# Reshaping an antibody interface against the sulfurtransferase GlpE

Our target was GlpE, a thiosulfate sulfurtransferase from a Cellvibrionales bacterium. The site we will look at was a largely polar surface formed mostly by loops and helices, and the binder was an antibody Fv.

The target sequence: MTKLMRIDCETASEIYLQGGSQLIDIRDQESYLAGHIADAIHIDNSSLSQFIASAETSQPLLIYCYHGNSSQQAGEHFINQGFEQVYSVDGGFEQWQHSPPITKKPEA

The starting antibody: VH: EVQLVQSGPELKKPGASVKVSCKASGYSISDSVINWVRQAPGQGLEWMGWIDGGIDIITYADDFKGRFVFSLDTSVSTAYLQISSLKAEDTAVYYCEREDEYYNWGQGTLVTVSS VL: DIQVTQSPSSLSASVGDRVTITCITSTDISNLLNWYQQKPGKVPKLLISGASTLVPGVPSRFSGSGSGTDFTLTISSLQPEDVATYYCLQYYDYPLTFGQGTKVEIK

A model of the two together, with the target as the first chain:
């Protein structure tokens, strides 16, 4: 039985930088546009079905939200859709934005 | 600026229902997380649960499963809290709060349940 | 459920005093704790996120510290406008849980 994995931001960066994973941002669009982890795909209700239909479910999936709470529930949904390696990032974007330099933010 | 504007105070009898609205101004709630928080008179803050329109998930704290229902109407950028079979102990201020970097709170809605 | 025990439940201090409020959690929550200020008749306002990060615009006399299970909010020099009830919130796990609050008054 696939189990949701909770990881801290440092571990999330390590997994992402190894390659072969997908990274999704489930925050609201305005927050995503204001700054997000580099190459993160924005997912919301309008894109969720298409993402699930086209994604490689054997590929590691990293999910983050604002603070690390809603990404846990989102992760359970992806497991129920057949995703085999699902990670929720504790602390969310609030904390991960201060991690290694893969963070992408628009300049003010 | 982002604002959450809640509906006005309600005076209800036990057994009735109430629907509190929380309208977002200046942005869409279609991909937002809305928390609901209760504060009974003279008491502390209590998290009731949240609704996430972006991934279509609702979570209730255990004490709020049943009579309390969260919903979103994205066409009018409004979140709702419905409470059925009202009891005197449901008397409280109910806050909506949009999860973002710094949490944006509505002004609160006082629901008074009295015979 | 993660229990959050906040102390003291109330305190009275003079202007200029150093005030310390603590929250102790029943399990390790890393640094995933917020501090809120609620002035009488007002909505709660976030002061500190992630245990120690001061929200922009919050006076620098407010600071937060702690990790794991023991957390502290400090007001280095209490001012008249700091009269409020202060709450911590753990956001490590569901259900999210607030401390019971600390009412701060000026004597």
């Amino acid at each position: 039985m696939t189990k949701l994995m909770r990881i801290d931001c440092e571990t999330a960066s390590e997994i992402y930088l190894q390659g072969g994973s997908q990274l999704i941002d489930i925050r609201d669009q305005e927050s995503y546009l204001a700054g997000h982890i580099a190459d993160a795909i924005h997912i919301d209700n309008s894109s969720l079905s298409q993402f699930i239909a086209s994604a490689e479910t054997s590929q590691p999936l990293l999910i983050y939200c604002y603070h690390g709470n809603s990404s846990q529930q989102a992760g359970e949904h992806f497991i129920n859709q057949g995703f085999e390696q699902v990670y929720s990032v504790d602390g969310g974007f609030e904390q991960w934005q201060h991690s290694p330099p893969i963070t992408k933010k628009p300049e003010a | 600026e982002v604002q959450l504007v809640q509906s006005g105070p309600e005076l209800k009898k036990p057994g009735a229902s109430v629907k509190v609205s929380c309208k977002a101004s200046g942005y869409s709630i279609s991909d937002s997380v809305i928390n609901w928080v209760r504060q009974a008179p003279g008491q502390g803050l209590e998290w009731m649960g949240w609704i996430d329109g972006g991934i279509d998930i609702i979570t209730y704290a255990d004490d709020f499963k049943g009579r309390f229902v969260f919903s979103l109407d994205t066409s009018v950028s409004t979140a709702y809290l419905q409470i059925s079979s009202l009891k005197a102990e449901d008397t409280a201020v109910y806050y909506c709060e949009r999860e973002d970097e710094y949490y944006n709170w509505g002004q609160g809605t006082l629901v008074t349940v009295s015979s | 459920d993660i229990q959050v025990t906040q102390s003291p439940s109330s305190l009275s201090a003079s202007v200029g005093d150093r005030v310390t409020i603590t929250c102790i959690t029943s399990t390790d929550i890393s640094n995933l704790l917020n501090w809120y200020q609620q002035k009488p008749g007002k909505v709660p306002k976030l002061l500190i996120s992630g245990a120690s990060t001061l929200v922009p615009g919050v006076p620098s006399r407010f600071s937060g510290s702690g990790s794991g299970t023991d957390f502290t909010l400090t007001i280095s020099s209490l001012q008249p406008e700091d009269v409020a009830t202060y709450y911590c919130l753990q956001y490590y796990d569901y259900p999210l849980t607030f401390g019971q609050g600390t009412k701060v008054e000026i004597k």

None of these antibodies was made or tested, so every structure and binding effect is a prediction. Residues are numbered sequentially along each chain, not by an antibody scheme.

Let's get our bearings. At the start, heavy CDR-H3 lay against target Tyr66 and His67, while heavy Arg98 formed a salt bridge with target Asp28. CDR-H2 covered target Ile26, Asn45 and the helix carrying Gln73. The light chain reached target Arg6, Glu94 and Gln95. In each round, a script altered the running best, and the variant was compared with it.

## Light D93N

We begin with light D93N in CDR-L3, which was predicted to be harmless but no improvement, so the starting design stayed. Light Asp93 had formed a salt bridge with target Arg6, and asparagine made a hydrogen bond there instead. A neutral polar partner of the same length apparently served about as well.

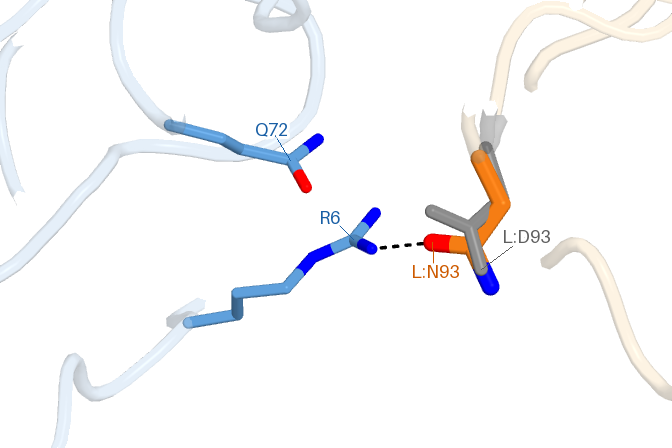
Light D93N near target Arg6 and Gln72, with the old side chain in gray, the new one in orange and target residues in blue. Here and below, any dashes link polar atoms that lie close in one sampled model; only those that persist from model to model count as bonds in the text.

## Heavy I55L and E99D

Together, heavy I55L and E99D were predicted to be helpful, and both entered the running best. In CDR-H2, heavy Ile55 had rested against target Ile26 and Ala74; leucine kept those neighbours and also reached target Leu48. In CDR-H3, the shorter heavy Asp99 gave up glutamate's packing against target Tyr66 and His67 but preserved the hydrogen bond to that histidine.

Nearby, heavy Trp50 gained a hydrogen bond to target Gln73, and the backbone of heavy Asp100 gained one to target His67. Leucine may have fitted the hydrophobic patch better, or aspartate may have let its loop settle. We cannot divide the credit.

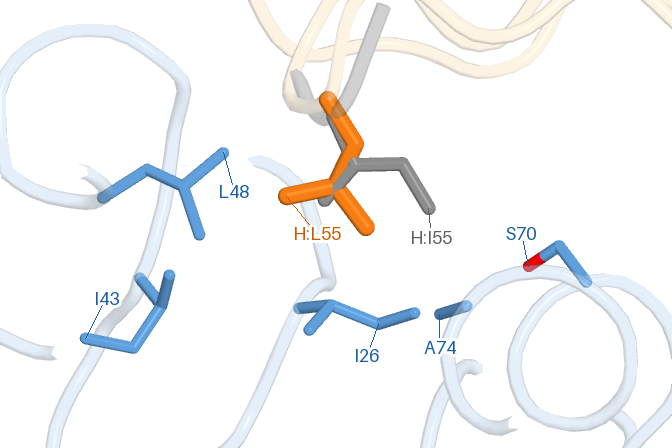
Heavy I55L among target Ile26, Ile43, Leu48, Ser70 and Ala74.

## Light L96F

The prediction for light L96F was harmful, and the change was dropped. Light Leu96 in CDR-L3 had only grazed target Asn69, whereas phenylalanine pressed against it. Meanwhile, heavy Trp50 lost its contact with that asparagine and its hydrogen bond to target Gln73. The new ring may have won its contact by crowding a useful neighbour.

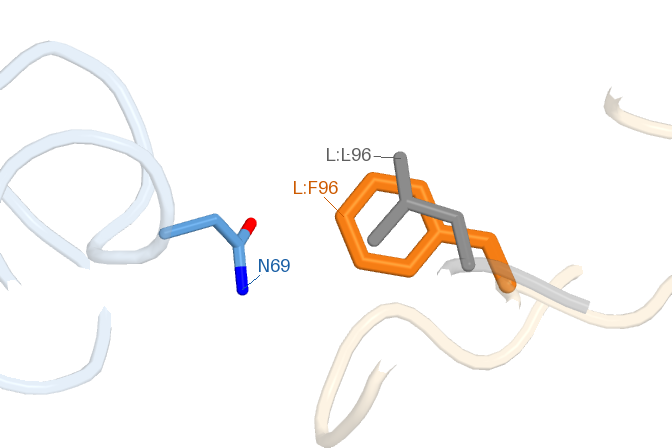
Light L96F beside target Asn69.

## Heavy D100W and light L32Y

Heavy D100W came with light L32Y, and the pair was predicted to be very harmful. Heavy Asp100 had leaned on target Tyr66 and bonded through its backbone to target His67, while light Leu32 had sat against target Gly91. The variant could not be placed reliably on the target, so we have no new contacts to read. Excess bulk is a plausible cause, at either position.

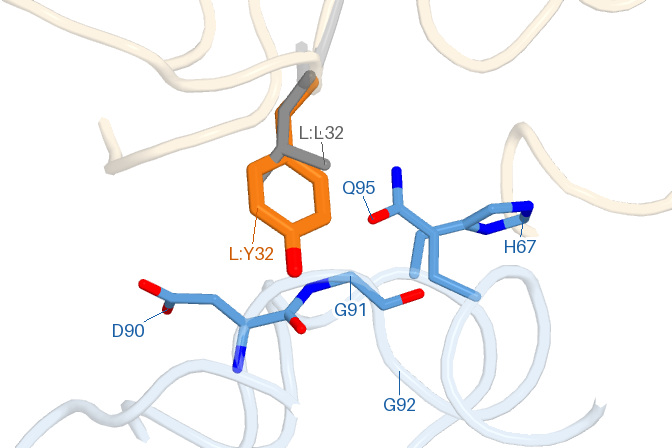
Light L32Y laid onto the earlier design's pose, near target His67, Asp90, Gly91, Gly92 and Gln95.

## Heavy G26Y

Heavy G26Y, in CDR-H1, was predicted to be harmless, leaving the running best as it was. The glycine had just brushed target Glu30, and tyrosine found no lasting partner. Light Leu32 picked up a contact with target Asp90, to no evident benefit. The large ring was probably tolerated because it lay outside the interface.

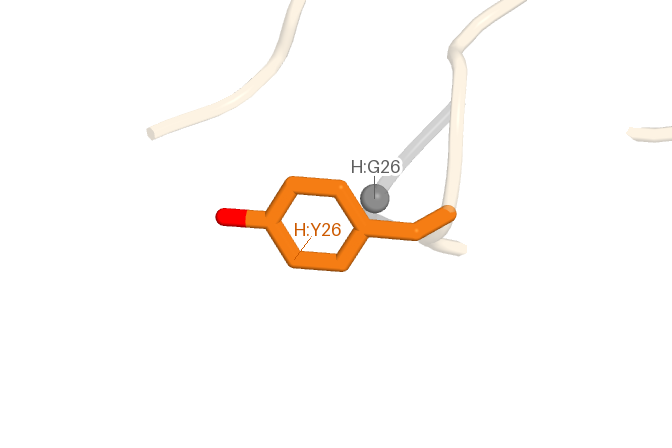
Heavy G26Y, with no target residue close enough to be drawn.

## Heavy I57L

Next came heavy I57L, which was predicted to be helpful and was carried forward. In the running best, heavy Ile57 of CDR-H2 lay against target Gln73; leucine spanned both Gln73 and His77, a helical turn apart. These side chains are isomers, so the lesson concerns shape. Branching farther from the backbone seemed to suit this face of the helix.

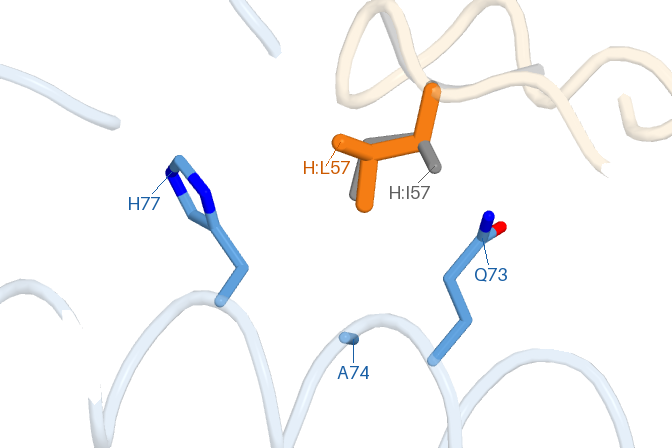
Heavy I57L alongside target Gln73, Ala74 and His77.

## Heavy S32N

Heavy S32N was predicted to be harmful, so serine stayed in CDR-H1. Both the old and the new side chain made only glancing contact with target Asp28. The contacts do not explain this result.

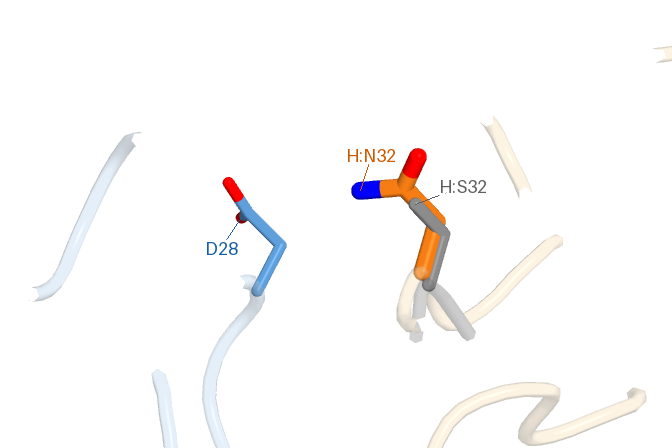
Heavy S32N near target Asp28.

## Heavy W50R and light S49T

Combining heavy W50R with light S49T was predicted to do harm, and neither was kept. Heavy Trp50 had covered target Asn69, Ser70 and Gln73, with a hydrogen bond to the glutamine. Arginine offered just a hydrogen bond to target Ser70. In the framework, light Ser49 had hydrogen-bonded to target Glu94, which threonine merely touched.

Some contacts formed elsewhere, but heavy Leu55 and Leu57 let go of target Leu48 and His77, respectively. Removing the broad indole ring may have loosened CDR-H2, although the light-chain change could also have contributed.

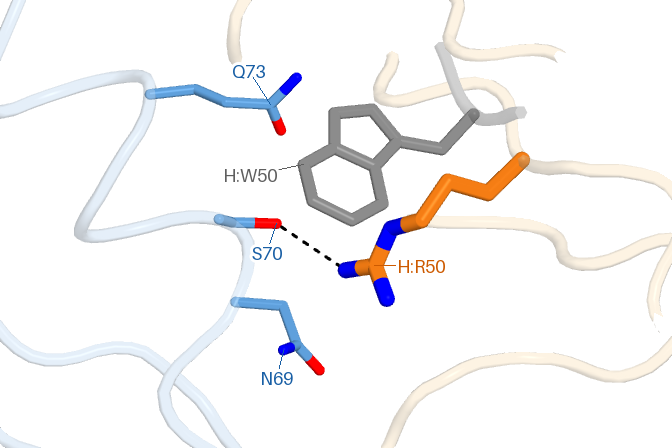
Heavy W50R facing target Asn69, Ser70 and Gln73.

## Heavy S32N and D100Y

This round paired heavy S32N with D100Y; it was predicted to be harmful and was set aside. Heavy Asn32 again skimmed target Asp28. Heavy Tyr100 did what aspartate had done, lying against target Tyr66 with a backbone hydrogen bond to target His67. Among other shifts, heavy Trp50 lost its bond to target Gln73. Since S32N alone had been unfavourable, we cannot pin the result on the tyrosine.

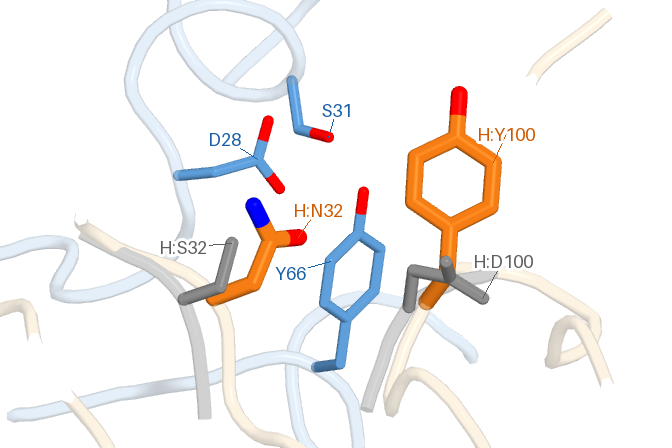
Heavy D100Y and S32N with target Asp28, Ser31 and Tyr66.

## Heavy Y27I and light L96F

For heavy Y27I with light L96F, the predicted effect was very harmful. Heavy position 27 hardly met target Glu30 before or after. Light Phe96 again leaned into target Asn69, and heavy Gly53 lost its backbone hydrogen bond to target Asn45. The setback was larger than for L96F alone on an earlier design, so perhaps the tyrosine had supported the shape of CDR-H1. That change was never tried alone.

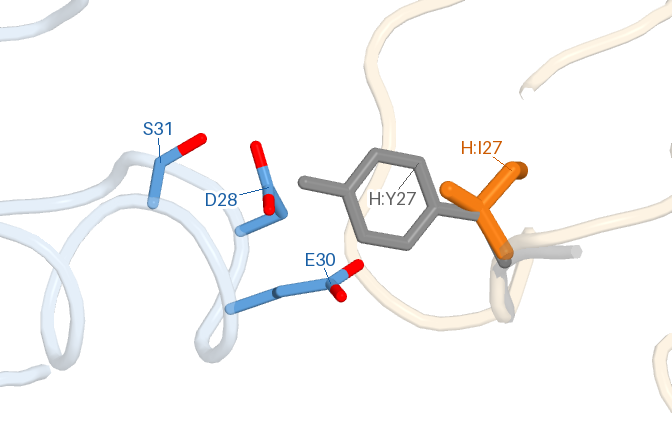
Heavy Y27I near target Asp28, Glu30 and Ser31.

## Heavy L57R

On its own, heavy L57R was predicted to be very harmful. Leucine's packing along target Gln73 and His77 gave way to a hydrogen bond from arginine to the histidine. Heavy Trp50 and Gly53 also lost their hydrogen bonds to the target. Set beside isoleucine and leucine, this suggests that a compact nonpolar fit was worth more here than a polar bond from a long, charged side chain.

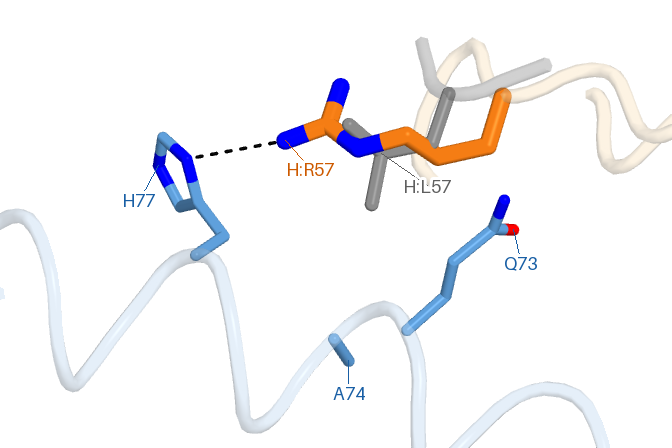
Heavy L57R alongside target Gln73, Ala74 and His77.

## Heavy E101P

Heavy E101P put a proline into CDR-H3, a change predicted to be severely harmful. Like glutamate, proline rested on target Tyr66. The differences lay farther away: light Tyr94 gained contacts with target Asn69, while heavy Trp50 and Gly53 lost hydrogen bonds to the target. Proline restricts the backbone and removes its amide hydrogen, so it may have reshaped the loop and shifted how the antibody sat.

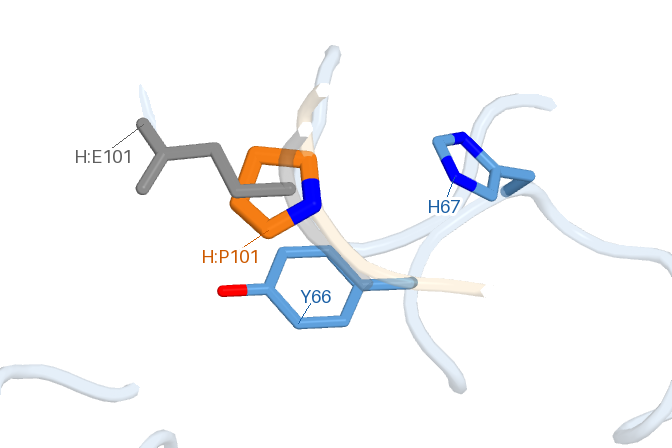
Heavy E101P next to target Tyr66 and His67.

## Heavy D99S

With heavy D99S, the prediction was strongly harmful, and aspartate remained. Heavy Asp99 had hydrogen-bonded to target His67, which serine scarcely reached. A new bond between heavy Tyr103 and target Glu94 evidently did not compensate. Recall that glutamate had also bonded to the histidine, so this position probably needed a carboxylate, or at least more reach than serine had.

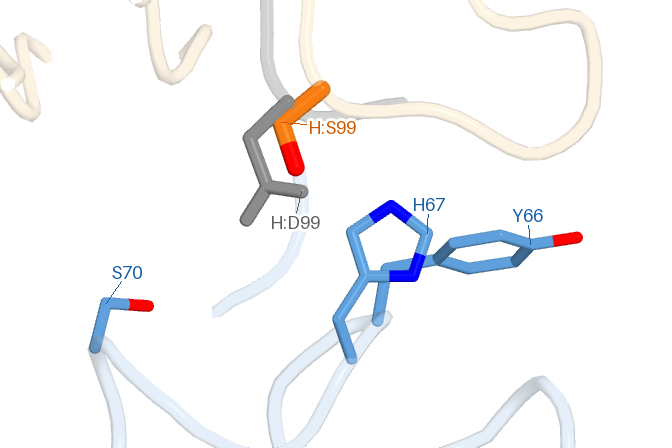
Heavy D99S with target Tyr66, His67 and Ser70.

## Heavy V33I and G54R

Heavy V33I and G54R were jointly predicted to be harmful and were not retained. Heavy Ile33 met target Ser70 more fully than valine had. Heavy Arg54 kept glycine's backbone bond to target Asn45 and added hydrogen bonds to target Ser70 and the backbone of target Ile26.

However, arginine now lay against that isoleucine while heavy Leu55 no longer did, and heavy Asp31 lost its bond to the backbone of target Gln29. The added contacts may have displaced better ones, though neither change was isolated.

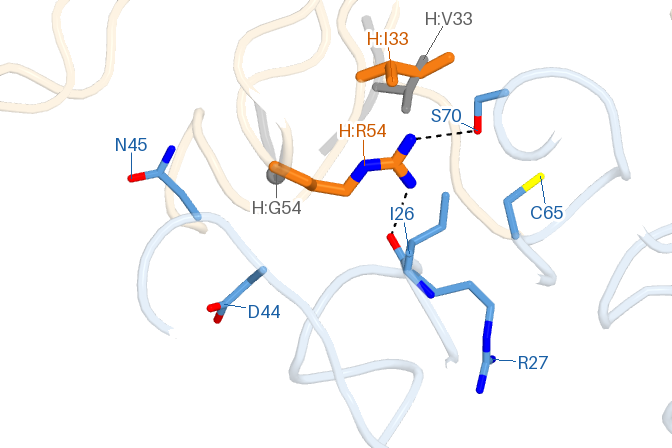
Heavy G54R and V33I amid target Ile26, Arg27, Asp44, Asn45, Cys65 and Ser70.

## Light D93E

Light D93E was predicted to be helpful and joined the running best. Both acids formed a salt bridge with target Arg6, so the contacts alone do not explain the gain. Glutamate's extra methylene may have allowed a more relaxed geometry. That would fit with asparagine, which matched aspartate in length and had fared about the same.

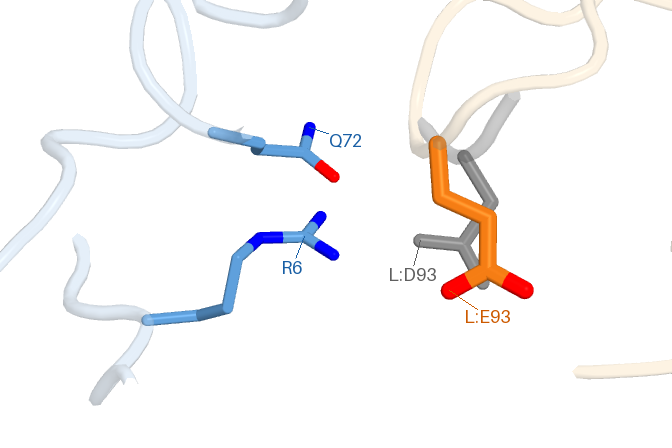
Light D93E near target Arg6 and Gln72.

## Heavy D52S and I58Q

Heavy D52S and I58Q, both in CDR-H2, were predicted to be very harmful as a pair. Heavy Asp52 had lightly touched target Ser70, and the backbone of heavy Ile58 had hydrogen-bonded to target Gln73. Neither replacement held a stable contact. That glutamine also lost its bond to heavy Trp50 and its packing with heavy Leu57. One or both original side chains may have helped hold the loop in shape.

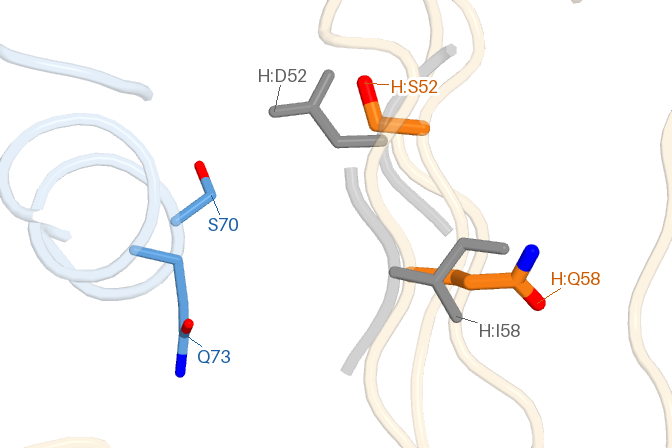
Heavy I58Q and D52S near target Ser70 and Gln73.

## The resulting design: heavy I55L, I57L and E99D with light D93E

The overall best carried these four conservative changes. It was predicted to bind far better than the starting antibody, with a confidently modelled interface.

Its sequence: VH: EVQLVQSGPELKKPGASVKVSCKASGYSISDSVINWVRQAPGQGLEWMGWIDGGLDLITYADDFKGRFVFSLDTSVSTAYLQISSLKAEDTAVYYCERDDEYYNWGQGTLVTVSS VL: DIQVTQSPSSLSASVGDRVTITCITSTDISNLLNWYQQKPGKVPKLLISGASTLVPGVPSRFSGSGSGTDFTLTISSLQPEDVATYYCLQYYEYPLTFGQGTKVEIK

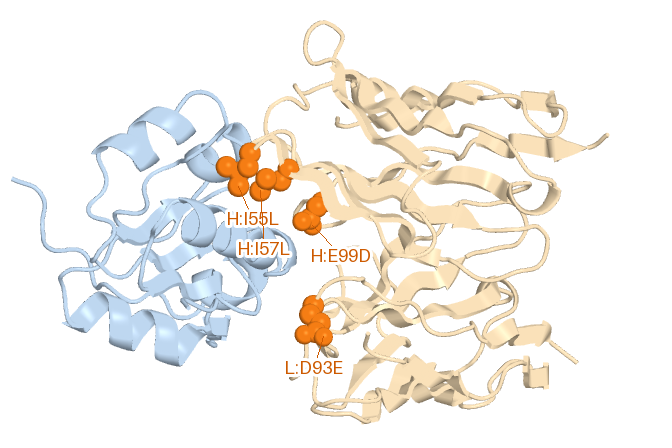
The whole final complex, with the target in pale blue, the antibody in pale orange and the side chains that differ from the start as orange spheres.

## What this target wants from a binder

So what should we take home? In CDR-H2, the predictions favoured nonpolar side chains of a particular shape: heavy Trp50 across target Asn69, Ser70 and Gln73, and heavy Leu57 along target Gln73 and His77. Heavy Leu55 covered the patch of target Ile26, Leu48 and Ala74, although its benefit was seen only together with heavy E99D.

Elsewhere, they favoured acids with suitable reach: aspartate at heavy 99 for target His67, and glutamate at light 93 for target Arg6. Heavy Tyr103 and light Tyr91 also flanked that histidine, and heavy Arg98 paired with target Asp28, but those positions were never varied.

The predictions argued against arginine at heavy 57, serine at heavy 99, proline at heavy 101, asparagine at heavy 32 and phenylalanine at light 96. Paired changes that replaced heavy Trp50, Gly54 or Asp100, or heavy Asp52 with Ile58, also fared poorly. Many losing variants weakened the hold of heavy Trp50 on the target, even from a distance. On this surface, the predictions favoured small adjustments of length and branching that left the neighbouring contacts largely intact.